The starting design was a 75-residue minibinder, two helices joined by a loop, set against the loops and neighbouring strands of a cupin 2 conserved barrel domain protein from Natrinema.

Target sequence: MTEPLLRRGADLEYETVDAADGLEKAVLLNDDHGAPTFAIRRFVLEPGAEVPKHTNDVEHEQYVLAGEYTVGLEDEEYEVEAGDSLLIPAGTVHWYRNESDRPGAFICAVPNGDDEIELLE

Starting binder sequence: QLDVDADALSDEELEALMAIVQRAIRAAIRRRRRRVARGEGSNERSPYEKALYNLIRRLHRVERRRERERRQQQQ

Predicted structure:
Amino acid sequence: MTEPLLRRGADLEYETVDAADGLEKAVLLNDDHGAPTFAIRRFVLEPGAEVPKHTNDVEHEQYVLAGEYTVGLEDEEYEVEAGDSLLIPAGTVHWYRNESDRPGAFICAVPNGDDEIELLE
Amino acid sequence: QLDVDADALSDEELEALMAIVQRAIRAAIRRRRRRVARGEGSNERSPYEKALYNLIRRLHRVERRRERERRQQQQ
Repeated sequence: MTEPLLRRGADLEYETVDAADGLEKAVLLNDDHGAPTFAIRRFVLEPGAEVPKHTNDVEHEQYVLAGEYTVGLEDEEYEVEAGDSLLIPAGTVHWYRNESDRPGAFICAVPNGDDEIELLE
Repeated sequence: QLDVDADALSDEELEALMAIVQRAIRAAIRRRRRRVARGEGSNERSPYEKALYNLIRRLHRVERRRERERRQQQQ
């Protein structure tokens, strides 16, 4: 598509991410919508969510929209909250855990193309 | 474990139950962390703690569905 596009939040379709517990994902905009360079996705970490250690083939830039949760980046752990930003370079081992009674949420930007996910156990 | 029909609750009842479950979750987390700090157990979540997460997730789904329905009715 070469035209401007508005997508309403009510039209978003969330899918459960099978590799995780309590992680939901919605694609906001990507190349299927005509975006040529990168995709934007929204994730929800339900209360108690656990996303296991993994890596990605591409970098991820994230902005925390809501809640408080833990992010593991290599050997370090960080508590994040709404307003925080993250850079996760390609190949960085990371994981998430929501140790709270409320949902967490973040926006994630990635380059267009295949994003190979490698689980580490 | 109590069987709860979340779809039968009024909005007010749903909000009240969610608040109770949220408090129980926080308490369960604190108890687990205290045990770990004292060296008296692992950081694994108990079946009770997991059940609380499953319950709050069900209650949140009902809340979100009701919010979507209200927005659609209001344009």

All structures and outcomes here were computed, and no affinity was measured.

On the binder's first helix, Q22, I25 and R26 rested against target D101, with R26 forming a salt bridge to it, while R32 paired with target E99. Binder R45, in the loop, reached target G48, E50 and E99. Along the second helix, Y53, I56 and H60 gathered around target P47, R57 engaged target D21 and the backbone of P47 and G48, and R64 paired with target E46. Each variant was made from the working design, the best found up to that point, and compared with it. All swaps refer to the binder.

The sequence containing R64L was predicted to bind the target more loosely. Leucine could not replace the salt bridge from this second-helix arginine to target E46, and no reliable docked arrangement emerged. The charge pair probably helped to locate the helix, and R64 was kept.

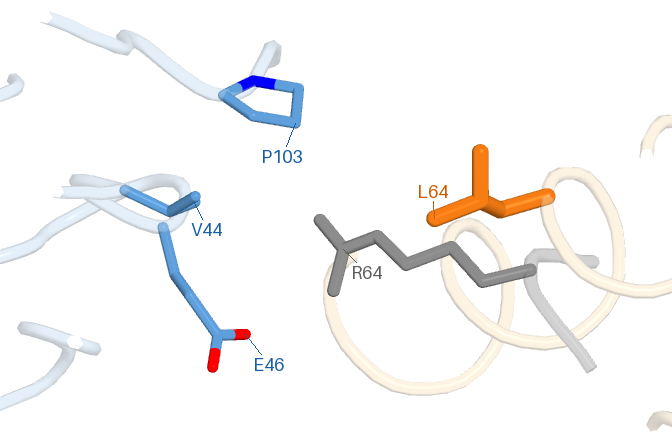
R64L beside target V44, E46 and P103, with the old side chain gray, the new one orange and target residues blue. Dashes in these pictures mark polar contacts in a single prediction; the text follows the consensus of the predictions, so the two can differ.

Carrying I29V+R33K, the binder formed a stronger predicted interaction. Both positions lay on the first helix and had only grazed target E99. V29 remained marginal, but K33 made a salt bridge to that glutamate. Elsewhere, binder Y53 gained hydrogen bonds to the backbone of target E99 and S100, while E99 lost both its pairing with binder R45 and its unfavorable closeness to binder E49. The acidic loop seemed better accommodated, though neither swap could be credited alone. Both entered the working design.

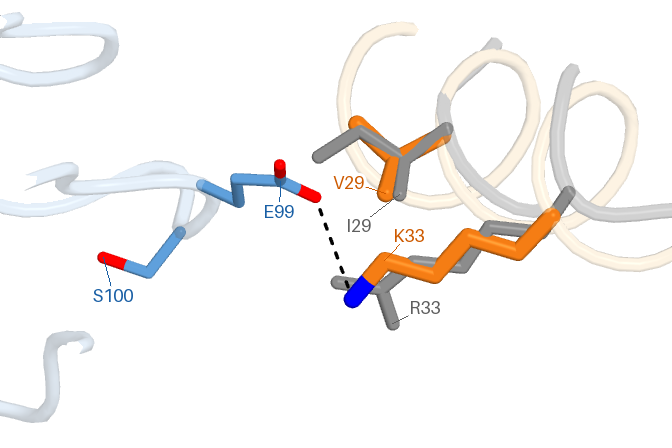
I29V+R33K beside target E99 and S100.

Once the binder acquired Q22R, the modelled complex was more stable. Glutamine at this first-helix position had touched target D101, and the longer arginine lay against R102 as well. The added contact may have helped in this setting, despite bringing like charges together. R22 was carried forward.

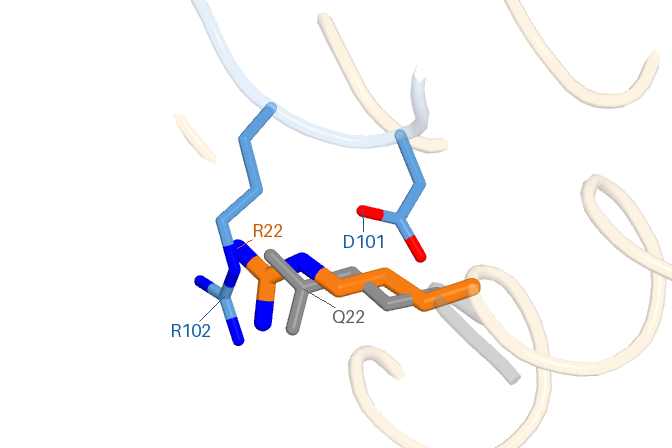
Q22R beside target D101 and R102.

R26Y was evaluated for its effect on binding, and the prediction was unfavorable. Tyrosine spread over target E99, S100 and D101, but the arginine's salt bridge to D101 was gone and the binder docked differently. Broader contact apparently did not make up for a matched charge on this acidic loop, so R26 stayed.

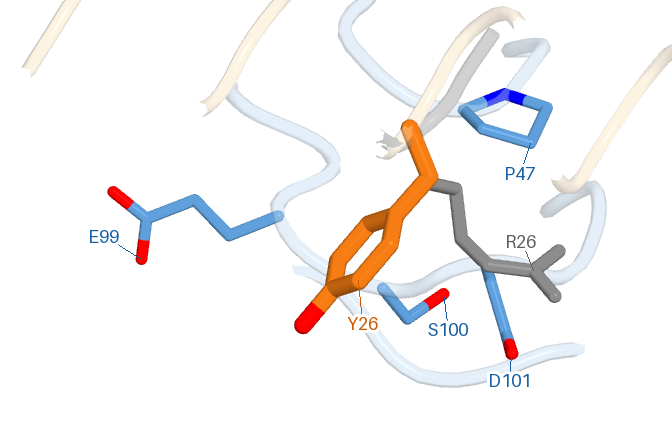
R26Y with target P47, E99, S100 and D101, the old binder superimposed on the new pose.

With R32G+Y53R, the binder was expected to bind far worse. No dependable pose was found. Glycine removed the first-helix side chain that paired with target E99, and it also tends to destabilize helices. Arginine replaced the second-helix tyrosine that had covered target P47 and G48 while hydrogen bonding to the backbone of E99 and S100. Either change could have been responsible, and both were discarded.

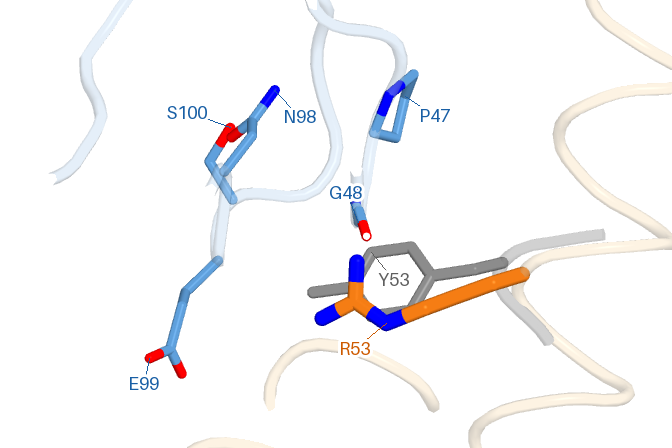
Y53R with target P47, G48, E99 and S100, the variant superimposed on the earlier design's pose.

The sequence containing Y53T+R57H bound much more loosely in the prediction. These second-helix residues had together held the target's P47 and G48 turn, with R57 also pairing with D21. Their shorter replacements settled elsewhere, T53 against target Y14 and E15, and H57 against Y14, V44 and E24, with a hydrogen bond to the last. The pair probably lacked the reach to hold the original site, and it was not adopted.

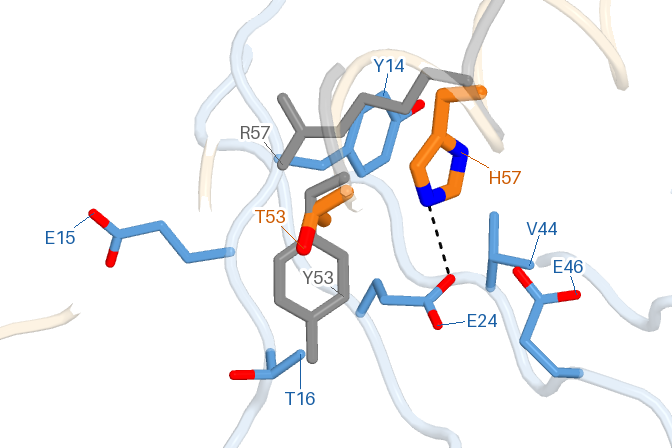
Y53T+R57H with target Y14, E15, E24 and V44, the old binder superimposed on the new pose.

Carrying L17K, the binder had a stronger computed interaction with the target. Neither leucine nor lysine at this first-helix position made lasting contact with it, so the contacts did not explain the gain. A more favorable overall charge toward an acidic partner was one possibility. K17 joined the working design.

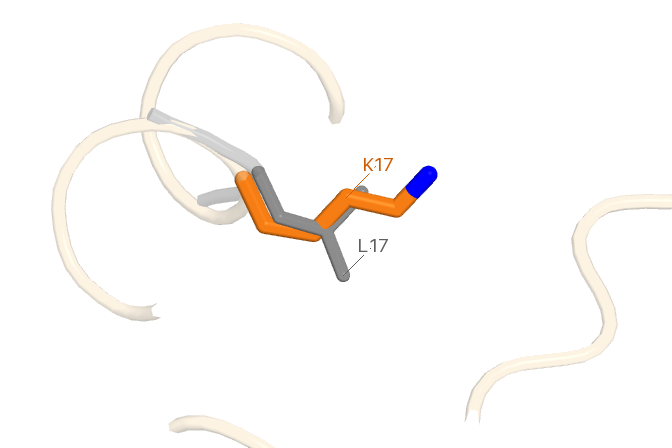
L17K, with no target residue near enough to be drawn.

R22E+R32N, both on the first helix, made the predicted complex less stable. E22 formed a salt bridge with target R102, but also put a negative charge beside D101. N32 lost the arginine's salt bridge to target E99, along with its closeness to the like-charged R97, and binder H60 came away from target P103. The new ion pair seemed too little to offset the losses, and the working design was unchanged.

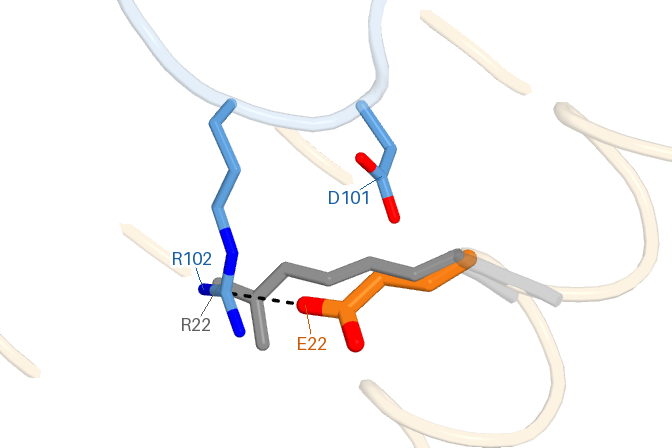
R22E beside target D101 and R102.

The computed effect of I56V+H60R on binding was unfavorable. These second-helix positions had rested on target P47 and P103, respectively. In the variant the binder sat differently, with V56 against target E46 and R60 in a salt bridge with E24. The new charge may have drawn the helix away from the prolines, though the two swaps were not separable here. Neither was kept.

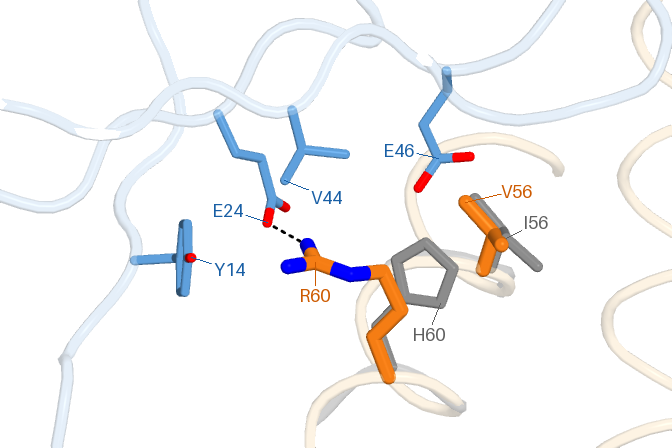
I56V+H60R with target E24, V44 and E46, the old binder superimposed on the new pose.

When N43Y+R57K was made, predicted binding became far worse. In the binder's loop, position 43 lost its backbone hydrogen bond to target R97. On the second helix, K57 preserved the salt bridge to target D21 and the contact with E46, but no longer lay against P47 or hydrogen bonded to the backbone of P47 and G48. Arginine's broad guanidinium group can serve several acceptors at once, which lysine seemed unable to reproduce. The loop swap may also have contributed, and both were dropped.

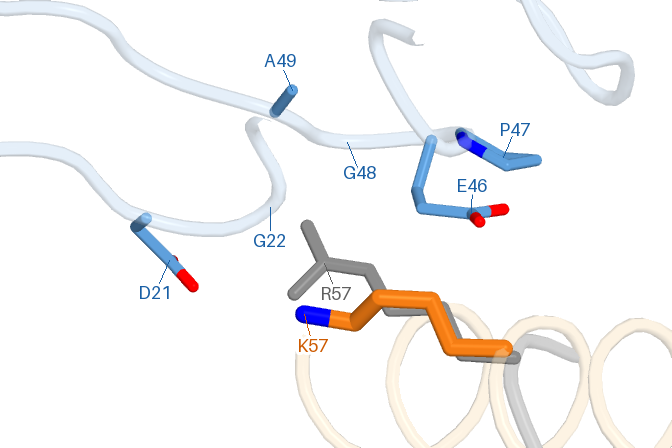
R57K beside target D21, E46, P47 and G48.

The sequence containing R64P was predicted to bind much more loosely. The salt bridge to target E46 disappeared and the binder shifted, costing R57 its hydrogen bond to target G48 and H60 its contact with target P103. Like leucine, proline offered no charge, and it probably disturbed the helix as well. R64 again stayed.

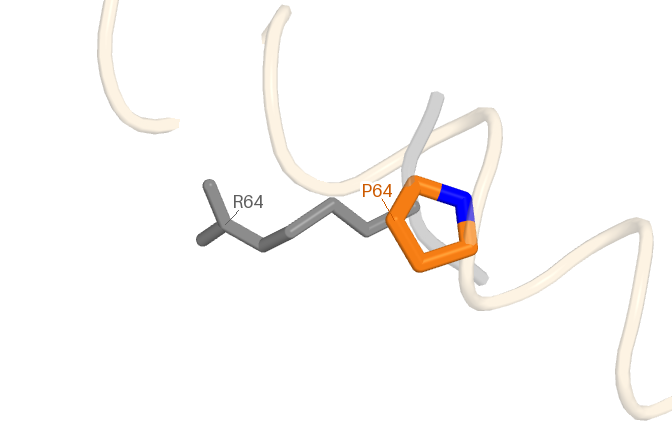
R64P, with the old binder superimposed on the new pose and no target residue near enough to be drawn.

Carrying I56M, the binder formed a weaker modelled interaction. Methionine still rested on target P47, and binder R22 even gained a salt bridge to target D101, so the contacts gave no clear reason. A flexible chain may have fitted the proline ring less well than a compact, branched one. I56 was retained.

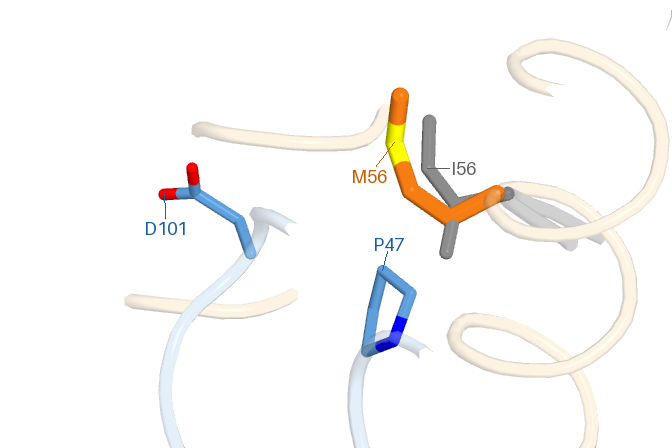
I56M beside target P47 and D101.

With A27R+H60Y, the complex was computed to be more stable. Position 27, on the first helix, had no persistent target contact before or after. On the second helix, H60 had by this stage touched only target P103, whereas Y60 lay against P47, R102 and P103 and hydrogen bonded to the backbone of D101. An aromatic ring suits proline surfaces, and a hydroxyl can reach exposed backbone. Tyrosine was thus a plausible source of the gain, although it was not tested without R27. Both swaps entered the working design.

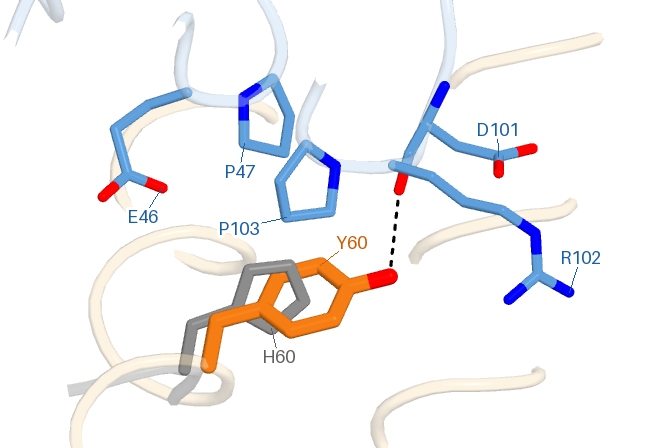
H60Y beside target P47, D101, R102 and P103.

I56V was then evaluated alone, and its predicted effect was neutral. Valine kept the contact with target P47, suggesting that a slightly smaller branched side chain sufficed. This cast suspicion on H60R in the earlier pair, although the surrounding design had since changed. The working design kept I56.

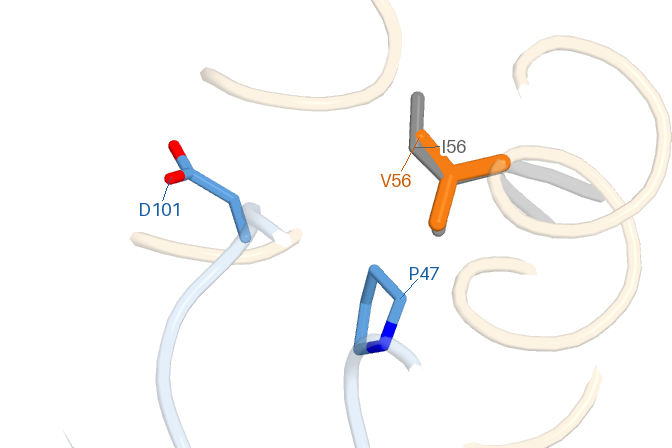
I56V beside target P47 and D101.

With R45S+R64K in place, the binder was expected to bind far worse. No trustworthy pose was obtained. Serine was presumably too short to replace the loop arginine, which had lain across target G48 and E50, hydrogen bonding to the backbone of the former and pairing with the latter. Lysine kept the charge at position 64, but with less reach toward target E46. The blame could not be divided, and both arginines remained.

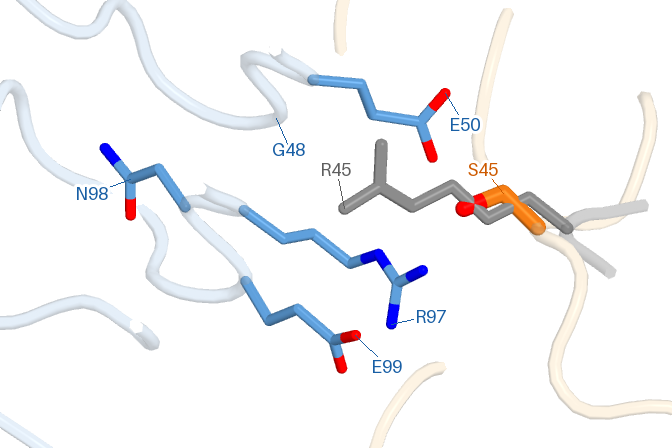
R45S with target G48, E50 and R97, the variant superimposed on the earlier design's pose.

The sequence containing R32Q+R64V bound much more loosely in the model. The uncharged replacements lost the salt bridges to target E99 and E46, one from each helix. Binder R61 took over the pairing with E46, but binder R22, R26 and Y53 gave up contacts with target R102, D101 and S100, respectively. The substitute bridge apparently could not preserve the wider fit, and the variant was set aside.

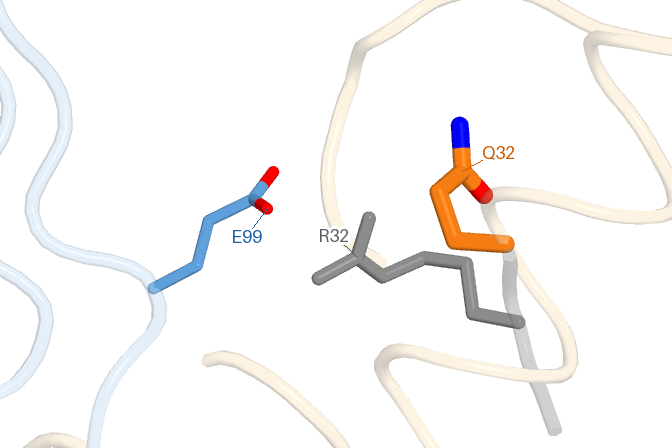
R32Q beside target E99.

Carrying R22Q, the binder roughly matched the working design in predicted interaction strength. The restored glutamine still touched target D101 but not R102, and binder Y60 lost its hydrogen bond to the D101 backbone. Arginine's earlier advantage therefore seemed to depend on the rest of the design. With nothing gained, R22 stayed.

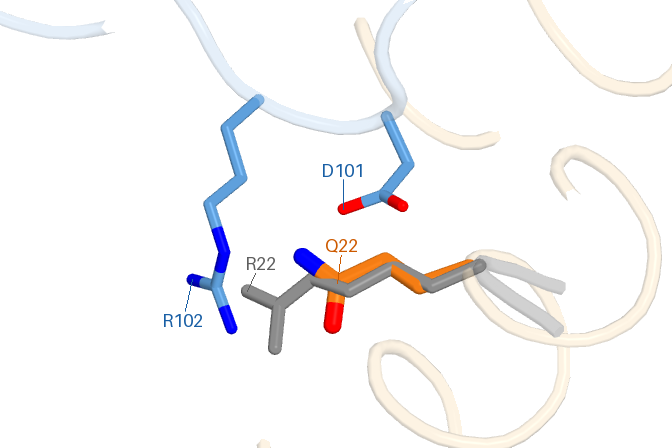
R22Q beside target D101 and R102.

I25M left the predicted complex far less stable. Methionine still touched target D101, and binder R45 gained contact with target R97. However, binder R22 left target R102, R26 no longer lay against D101, and Y53 lost its hydrogen bond to the E99 backbone. The branched isoleucine probably seated the first helix so that its neighbours could reach this loop, and it was retained.

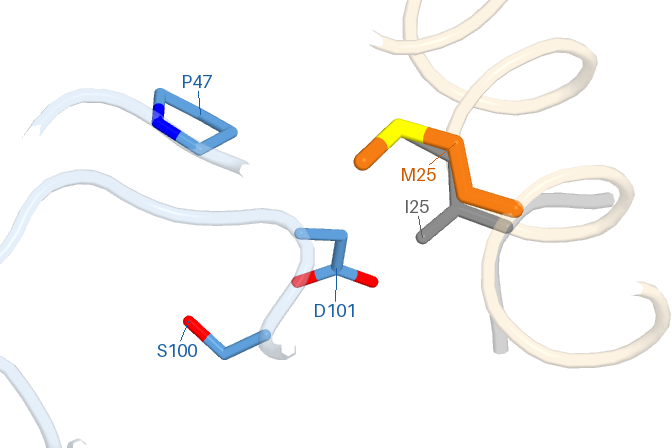
I25M beside target P47, S100 and D101.

The best design overall carried L17K+Q22R+A27R+I29V+R33K+H60Y. It was predicted to bind far better than the starting design, and its interface was modelled with confidence.

Final binder sequence: QLDVDADALSDEELEAKMAIVRRAIRRAVRRRKRRVARGEGSNERSPYEKALYNLIRRLYRVERRRERERRQQQQ

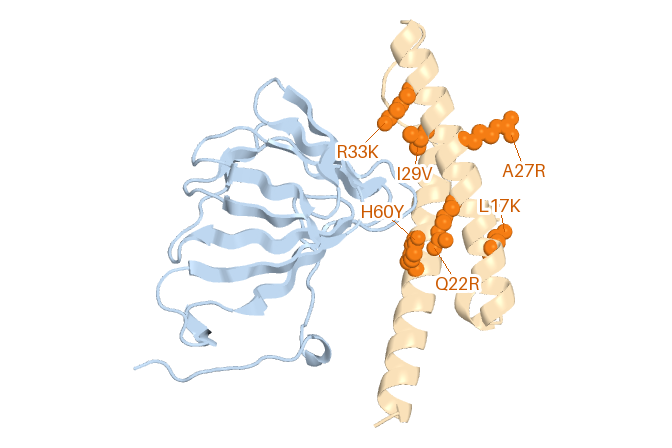
The whole final complex, with the target pale blue, the binder pale orange and side chains that differ from the start as orange spheres.

The predictions favored a binder that met this target's acidic residues with long, positive side chains: R26 for target D101, R32 and K33 for E99, R45 for E50, R57 for D21 and R64 for E46. R45 and R57 also hydrogen bonded to the backbone of the target's P47 and G48 turn, which suggested a need for arginine's shape as well as its charge. Between these charges, the favored design placed tyrosines at binder positions 53 and 60, each resting on target P47 and hydrogen bonding to the backbone of the loop from E99 to D101. Branched hydrophobic residues completed the fit, isoleucine at 25 against target D101 and isoleucine or valine at 56 against P47. Position 22 ultimately accepted arginine or glutamine.

The predictions disfavored methionine at binder positions 25 and 56, tyrosine at 26, and leucine or proline at 64. They also went against every paired swap that replaced R32, R45, Y53 or R57. New contacts were of little use when they came with a different pose or a poorer fit around the target's P47 and D101 loops.